# Tuning a minibinder for a bacterial DUF937 domain-containing protein

Our target was a bacterial DUF937 domain-containing protein, with this sequence: MGVLDGILGQLGGLFGGGAQQKNLVNSVLEMLNSPQAGGLAGIVKGFESGGLSKLVQSWVSTGKNLPATVQQIEQGFGVEKIKGLAQNLGLSPDVVKAKLAEVLPKLIDKLTPDGVVPKT

We began from this 89-residue minibinder: HHHLSAEELGEEERRRRRENRRFVRDMAEIMEQKLREFARNRGNEEAERRIRRLIRIAFILAMILAENNPELQRMLRALEREVLRRLAQ

Here is the predicted structure of the unmutated complex.
Amino acid sequence: MGVLDGILGQLGGLFGGGAQQKNLVNSVLEMLNSPQAGGLAGIVKGFESGGLSKLVQSWVSTGKNLPATVQQIEQGFGVEKIKGLAQNLGLSPDVVKAKLAEVLPKLIDKLTPDGVVPKT
Amino acid sequence: HHHLSAEELGEEERRRRRENRRFVRDMAEIMEQKLREFARNRGNEEAERRIRRLIRIAFILAMILAENNPELQRMLRALEREVLRRLAQ
């Protein structure tokens, strides 16, 4: 299996010692790995506490995913969490909210294929 | 899309290929960090499960971001196979 080795060699040759890059994937992983109320379950609980139970349960269930607005993302995560993500990414909070509105419903749906939120 | 000239299509394809390579490079760097973290935690079953879960989540998210980009999807699947092979060692 040499395809990946060729790609990595062409891209830089020094990835073994490279610094961790800031991007959306890494920021979402950090958020899901944090002790914030238990990862994915913590995100779901945050949306429920923000008054968005029907929205987040549509993503968990096996049915249709309701779309998220920028305002709903802020309601579910809170202003401080969004600000922290924005700082880590070097992006404005509005851009972070728009990106999360795009990907979060799909991500939660794929992480809950049986309609059940795993504990961690 | 029907209105792009051959020259414009060529420029767009080159730009897309550069962006795809950059994205895969960024993913590979993230995965190298996770592989190093995994090696540091060998024998710790909870840490190993957590790191494998984070790797799975990373590729699910990457494939969502690569929606409508088959070349990027192919490159990400190749990277995923290599990462999983390294975890199995």

Every structure and binding change you will meet here was predicted by computation, not observed in an experiment.

## Step 1: I64M and E82A

Our first binder mutations, I64M and E82A, gave a predicted loss. Ile64, on helix 2, had packed against the target's Val103, Lys106, Leu107 and Lys110; methionine lost Val103. Position 82 only grazed the target either way, so I suspect the flexible methionine fitted less snugly than branched isoleucine. We kept the starting design as the template.

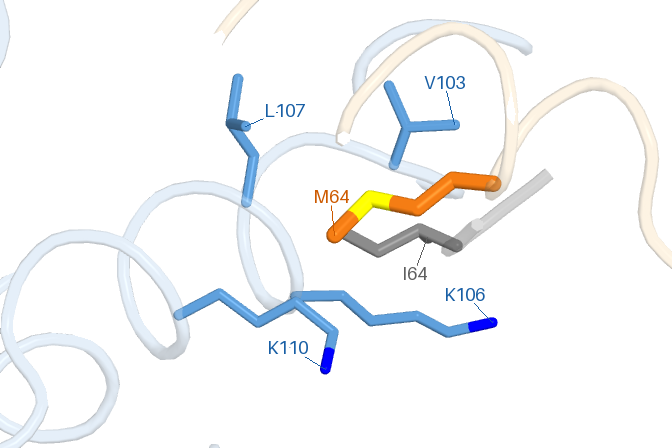
I64M beside target Val103, Lys106, Leu107 and Lys110, with the old side chain gray, the new one orange and the target's residues blue. Each close-up shows one of several predicted models, with close polar atoms joined by dashes; only those that persist from model to model count as bonds in the text.

## Step 2: R25L, M27F, I30V and I64Q

Together, R25L, M27F, I30V and I64Q were predicted to destabilize the complex severely. No reliable binding arrangement emerged, so we had only the old contacts to go on. Arg25 had lain against target Leu11 and Phe15, Met27 and Ile30 against Val25, and Ile64 against Val103 and Leu107. Disturbing so much nonpolar packing at once was probably too much.

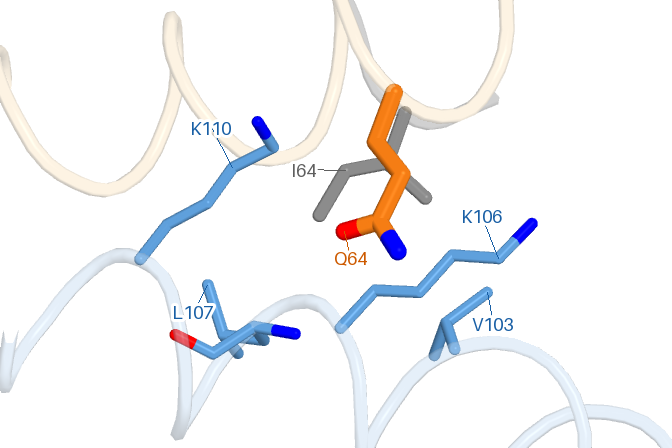
I64Q near target Val103 and Leu107, with the variant overlaid on the earlier pose.

## Step 3: V24Y, E32N, R56Q and A58L

With V24Y, E32N, R56Q and A58L, the binder underperformed badly in silico, again without a trustworthy placement. Of the residues replaced, only Ala58 had really packed on the target, at Leu29. Leucine may have been too bulky there.

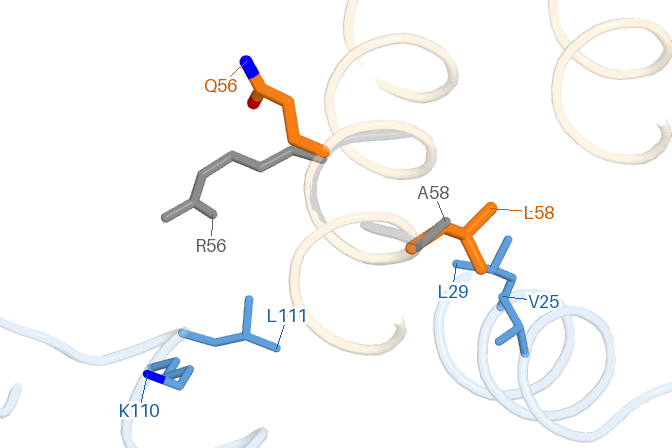
A58L and R56Q near target Leu29, Lys110 and Leu111, overlaid on the earlier pose.

## Step 4: I57A and E82Q

I57A and E82Q brought a predicted gain. Ile57 had touched target Leu29, Leu32 and Leu111, whereas alanine kept only Leu111, and Gln82 made no lasting contact. So why a gain? The binder shifted. On helix 1, Phe23 now met target Gln21 and Val25, and Asp26 met Lys22, while Arg21 and Leu79 let go of target Leu11 and Leu4. Perhaps the smaller residue at 57 allowed this reseating. The variant became the template.

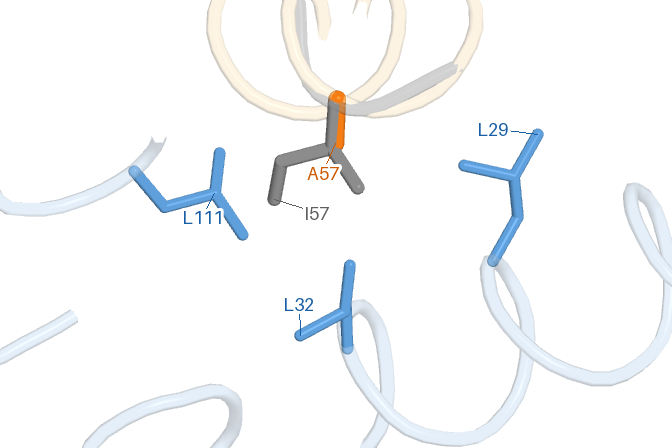
I57A beside target Leu29, Leu32 and Leu111, with the old binder overlaid on the new pose.

## Step 5: E19A and V24T

E19A and V24T left predicted binding essentially unchanged. Glu19 had merely brushed target Gly16, and position 24 had no steady partner before or after. A shift in pose eased the like-charge encounter between binder Glu67 and target Glu102, to no clear benefit. The template stayed.

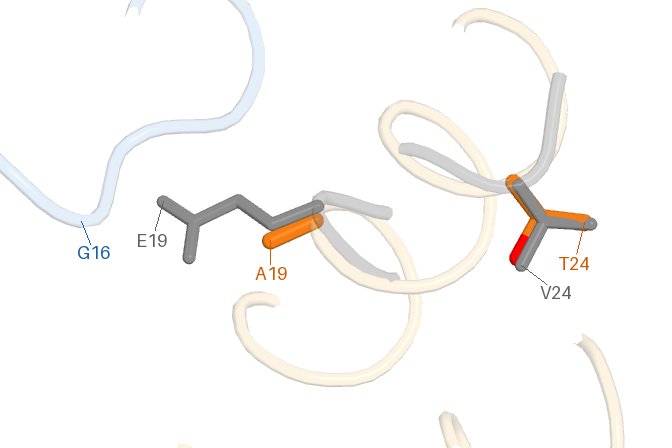
E19A and V24T, shown with target Gly16.

## Step 6: I30R and I64L

A large predicted loss followed I30R and I64L. Arg30 still packed against target Asn26, but Leu64 held only Lys106, giving up Val103 and Leu107. Helix 1 moved back toward target Leu11, and the contacts Phe23 and Asp26 had gained disappeared. Leucine is just as hydrophobic as isoleucine, which suggests that shape mattered at 64, although Arg30 could share the blame.

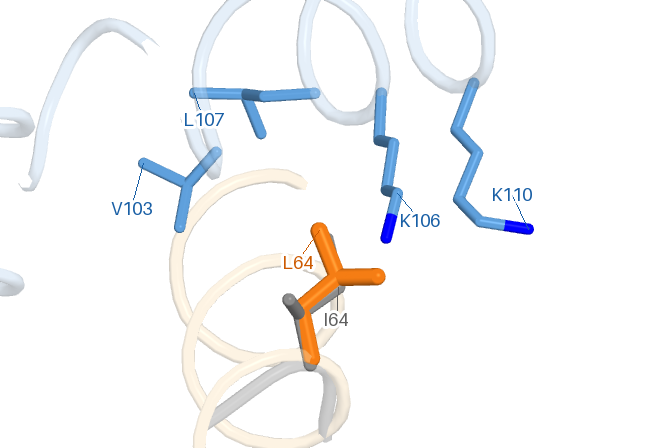
I64L beside target Val103, Lys106 and Leu107, with the old binder overlaid on the new pose.

## Step 7: R15A, R22Q, I30L and A58D

The set R15A, R22Q, I30L and A58D strongly underperformed in silico and could not be placed with confidence. The arginines had offered little contact, but Ile30 had rested on target Asn26, and Ala58 on Leu29. Pressing a charged aspartate against a leucine seemed the likeliest problem.

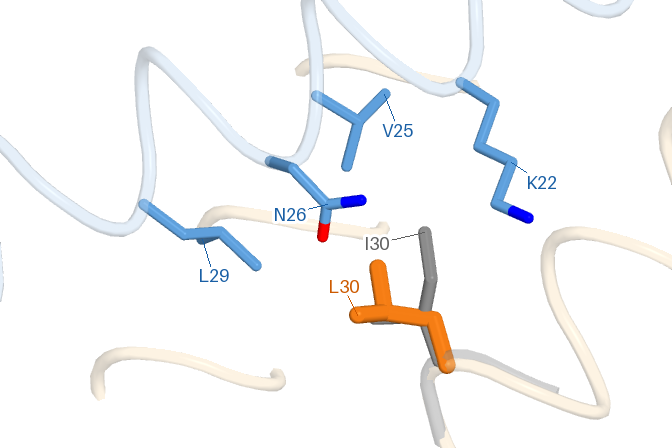
I30L near target Val25, Asn26 and Leu29, overlaid on the earlier pose.

## Step 8: E12L, E19S, K34H and E67Q

E12L, E19S, K34H and E67Q were predicted to destabilize the complex. Leu12 actually added packing against target Leu4, Ile7 and Leu8, while positions 19 and 34 stayed marginal. But in the loop after helix 2, Gln67 traded a salt bridge to target Lys106 for hydrogen bonds to Glu102 and Lys106, and binder Arg53 lost its hydrogen bond to the target backbone at Thr120. Those losses may have outweighed the new packing.

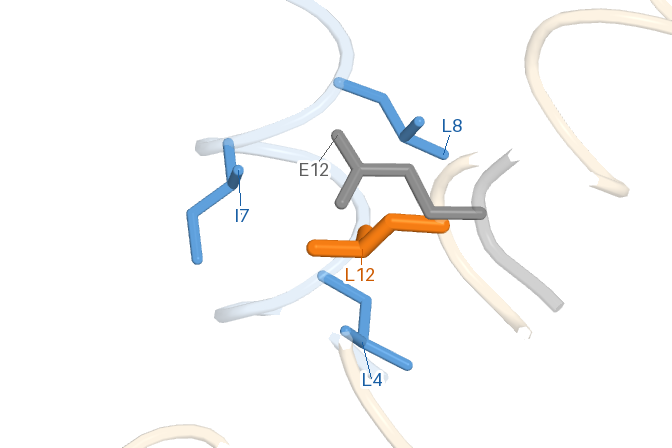
E12L beside target Leu4, Ile7 and Leu8.

## Step 9: R22Q, Q33R, R56H and I60A

A binder carrying R22Q, Q33R, R56H and I60A outperformed the template in silico and replaced it. His56 lost the arginine's hydrogen bond to the backbone of target Lys110. Ala60 kept Lys110 but gave up Leu107 and Leu111, and positions 22 and 33 contributed little. The contacts did not explain this gain, though as in step 4, an isoleucine on helix 2 had been trimmed.

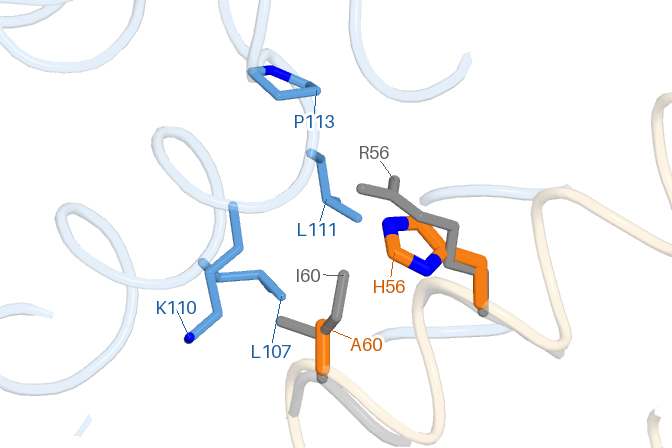
I60A and R56H beside target Leu107, Lys110 and Leu111.

## Step 10: H1N and V24T

H1N and V24T were predicted to stabilize the complex, and we carried both forward. Neither position steadily touched the target, before or after, and V24T had been part of a neutral pair in step 5. I could find no explanation at the interface.

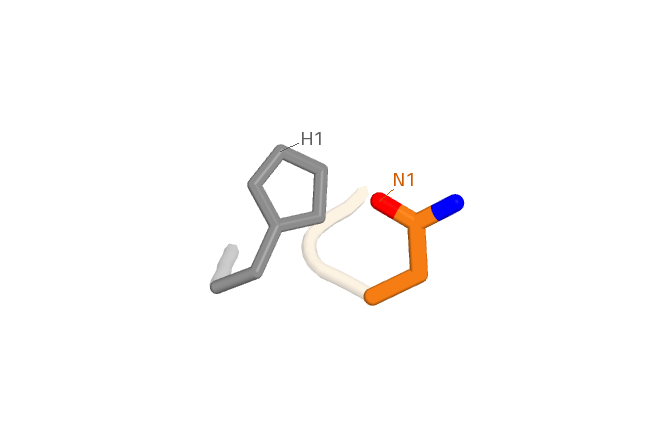
H1N, with the old binder overlaid on the new pose and no target residue close enough to draw.

## Step 11: A60E and L65W

For A60E with L65W, the predicted loss was large, and no dependable pose remained. Ala60 had sat against target Lys110, and Leu65 against Gln21 and Leu24. You might expect glutamate to pair with that lysine, but both replacements added bulk, and either could have pushed the helices apart.

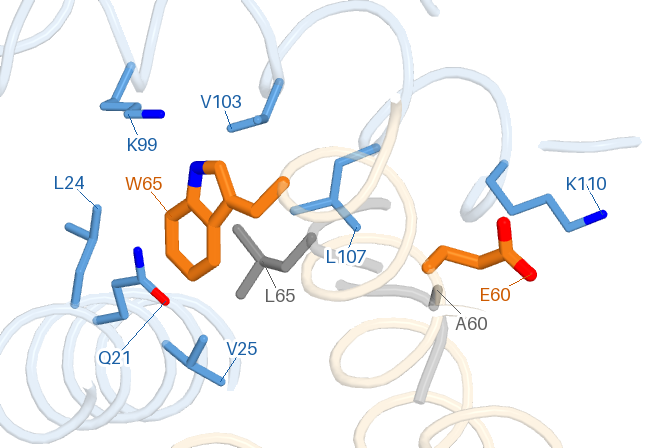
L65W and A60E among target Gln21, Leu24, Leu107 and Lys110.

## Step 12: D26W and A57M

D26W and A57M were predicted to destabilize the complex sharply, leaving its arrangement uncertain. Asp26 had packed against target Lys22, and Ala57 against Leu111. Methionine may have refilled the room opened in step 4, while tryptophan removed a negative charge beside a lysine.

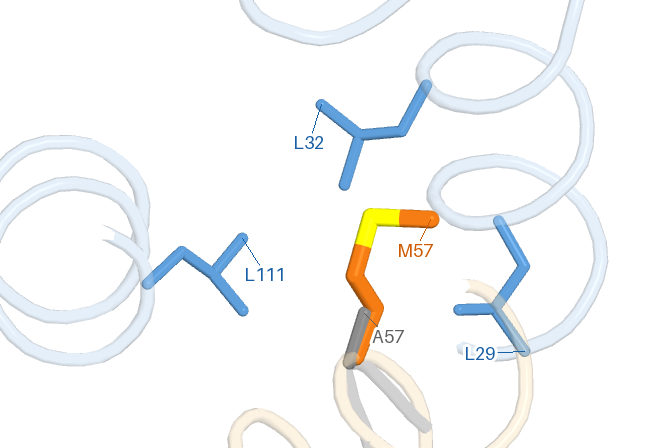
A57M beside target Leu29, Leu32 and Leu111.

## Step 13: E19A, E45P, R53F and A58G

Combining E19A, E45P, R53F and A58G produced a predicted gain and a new template. Arg53 had hydrogen-bonded to target Thr120; phenylalanine instead packed against Leu40 and Leu111. Gly58 only skimmed target Leu29, binder Leu54 lost that contact, and Ala19 and Pro45 had no steady partners. Covering those leucines with an aromatic ring was my best guess at the benefit, but R53F was never tested alone.

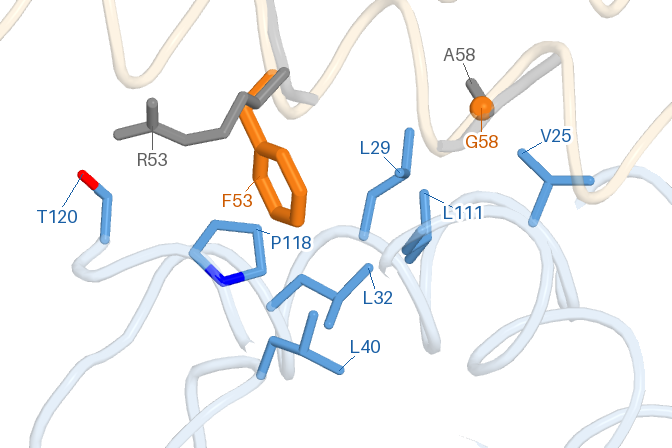
R53F and A58G among target Leu29, Leu40, Leu111 and Thr120.

## Step 14: I30R and E67R

I30R and E67R caused a steep predicted loss. Arg30 kept target Val25 and hydrogen-bonded to Asn26. Arg67 formed a salt bridge with target Glu102, but now put a positive charge near Lys106, the glutamate's former partner. The binder shifted, its Met27 leaving target Val25 and its Glu29 losing a salt bridge to Lys22. The new polar contacts apparently could not compensate.

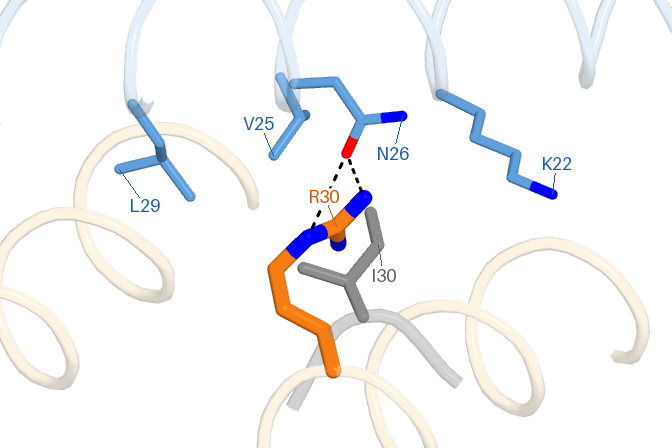
I30R beside target Lys22, Val25 and Asn26.

## Step 15: L54Y and L61I

The pair L54Y and L61I underperformed by a wide margin in silico. Tyr54 kept target Asn33 but exchanged Leu32 for Leu29. Ile61 added Leu29 and Leu107 to the leucine's contacts with Val25 and Val28, while binder Ile30 lost Val25. Touching more residues did not help, perhaps because the new shapes spoiled a close fit.

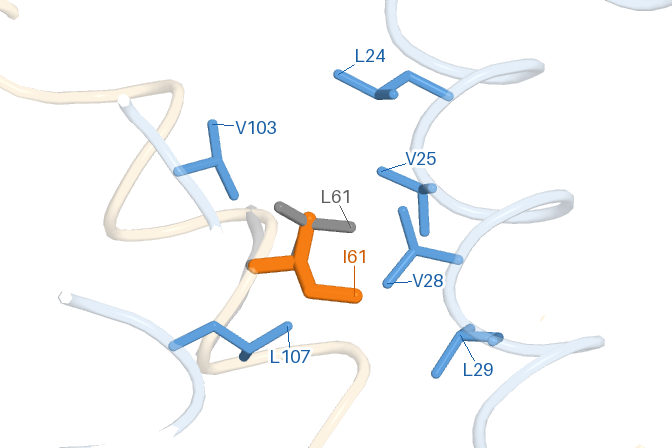
L61I among target Val25, Val28, Leu29 and Leu107.

## Step 16: F23T, I30S, L54Y and I64D

With F23T, I30S, L54Y and I64D came a heavy predicted loss and no credible pose. Phe23 and Ile30 had covered target Val25, Leu54 had met Leu32, and Ile64 had met Val103 and Leu107. Every replacement brought a polar group to these hydrophobic partners, a plausible cause.

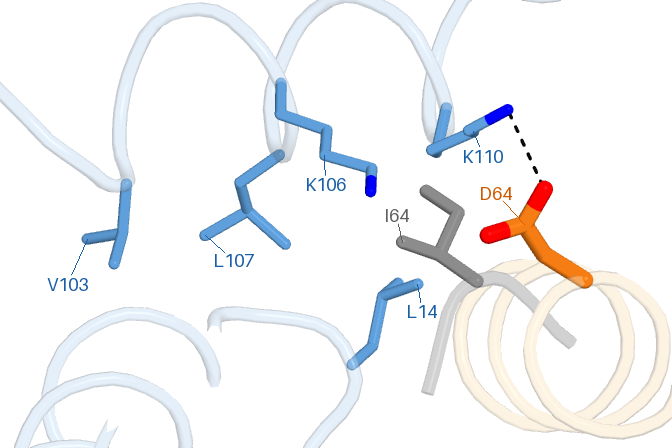
I64D near target Val103 and Leu107, with Lys106 and Lys110 alongside.

## Step 17: F23I, I30Y, L54E and L61M

F23I, I30Y, L54E and L61M were predicted to destabilize the complex greatly, and the binder's placement was unresolved. Phe23, Ile30 and Leu61 had all packed on target Val25, so that patch was probably disrupted, while glutamate put a charge where Leu54 had met target Leu32.

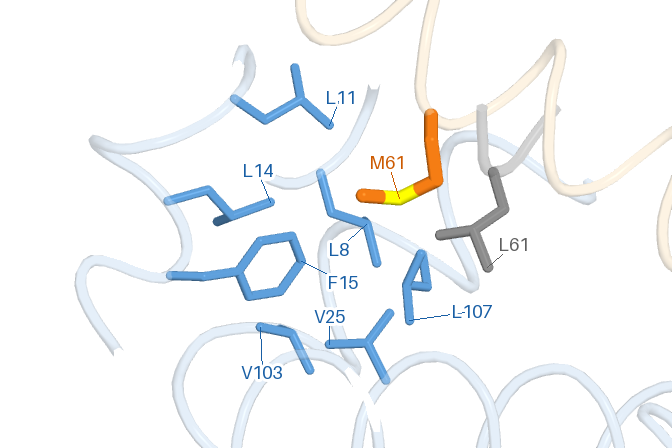
L61M among target Val25, Val103 and Leu107.

## What the predictions favored

The best design was the template from step 13, which accumulated the mutations of steps 4, 9, 10 and 13. It far outperformed the start in silico, with a confidently modelled interface.

Its sequence was: NHHLSAEELGEEERRRRRANRQFTRDMAEIMERKLREFARNRGNPEAERRIRFLIHAGFALAMILAENNPELQRMLRALERQVLRRLAQ

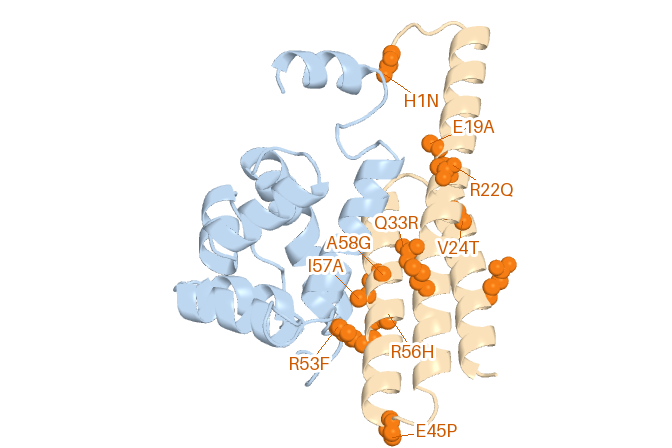
The final complex, with the target pale blue, the binder pale orange and side chains differing from the start as orange spheres.

So what did this target want? Mutations always came in groups, so take these as inferences. The predictions favored hydrophobic packing on target Val25 from the binder's Phe23, Met27, Ile30 and Leu61. Along helix 2, they favored Phe53 against target Leu40 and Leu111, Leu54 against Leu32, Ile64 against Val103 and Leu107, and Leu65 against Leu24. Every variant that replaced Ile30, Leu54, Leu61 or Ile64 underperformed, even when the replacement was chemically similar.

Between those anchors, they favored small side chains: alanine at 57 and 60, and glycine or alanine at 58. Around the edge, the binder's Glu29 and Glu67 paired with target Lys22 and Lys106, and its Arg50 hydrogen-bonded to Asn33. The things to avoid, on these predictions, were bulk at the small positions, charge against the hydrophobic patches, and giving up the negative charge at 67.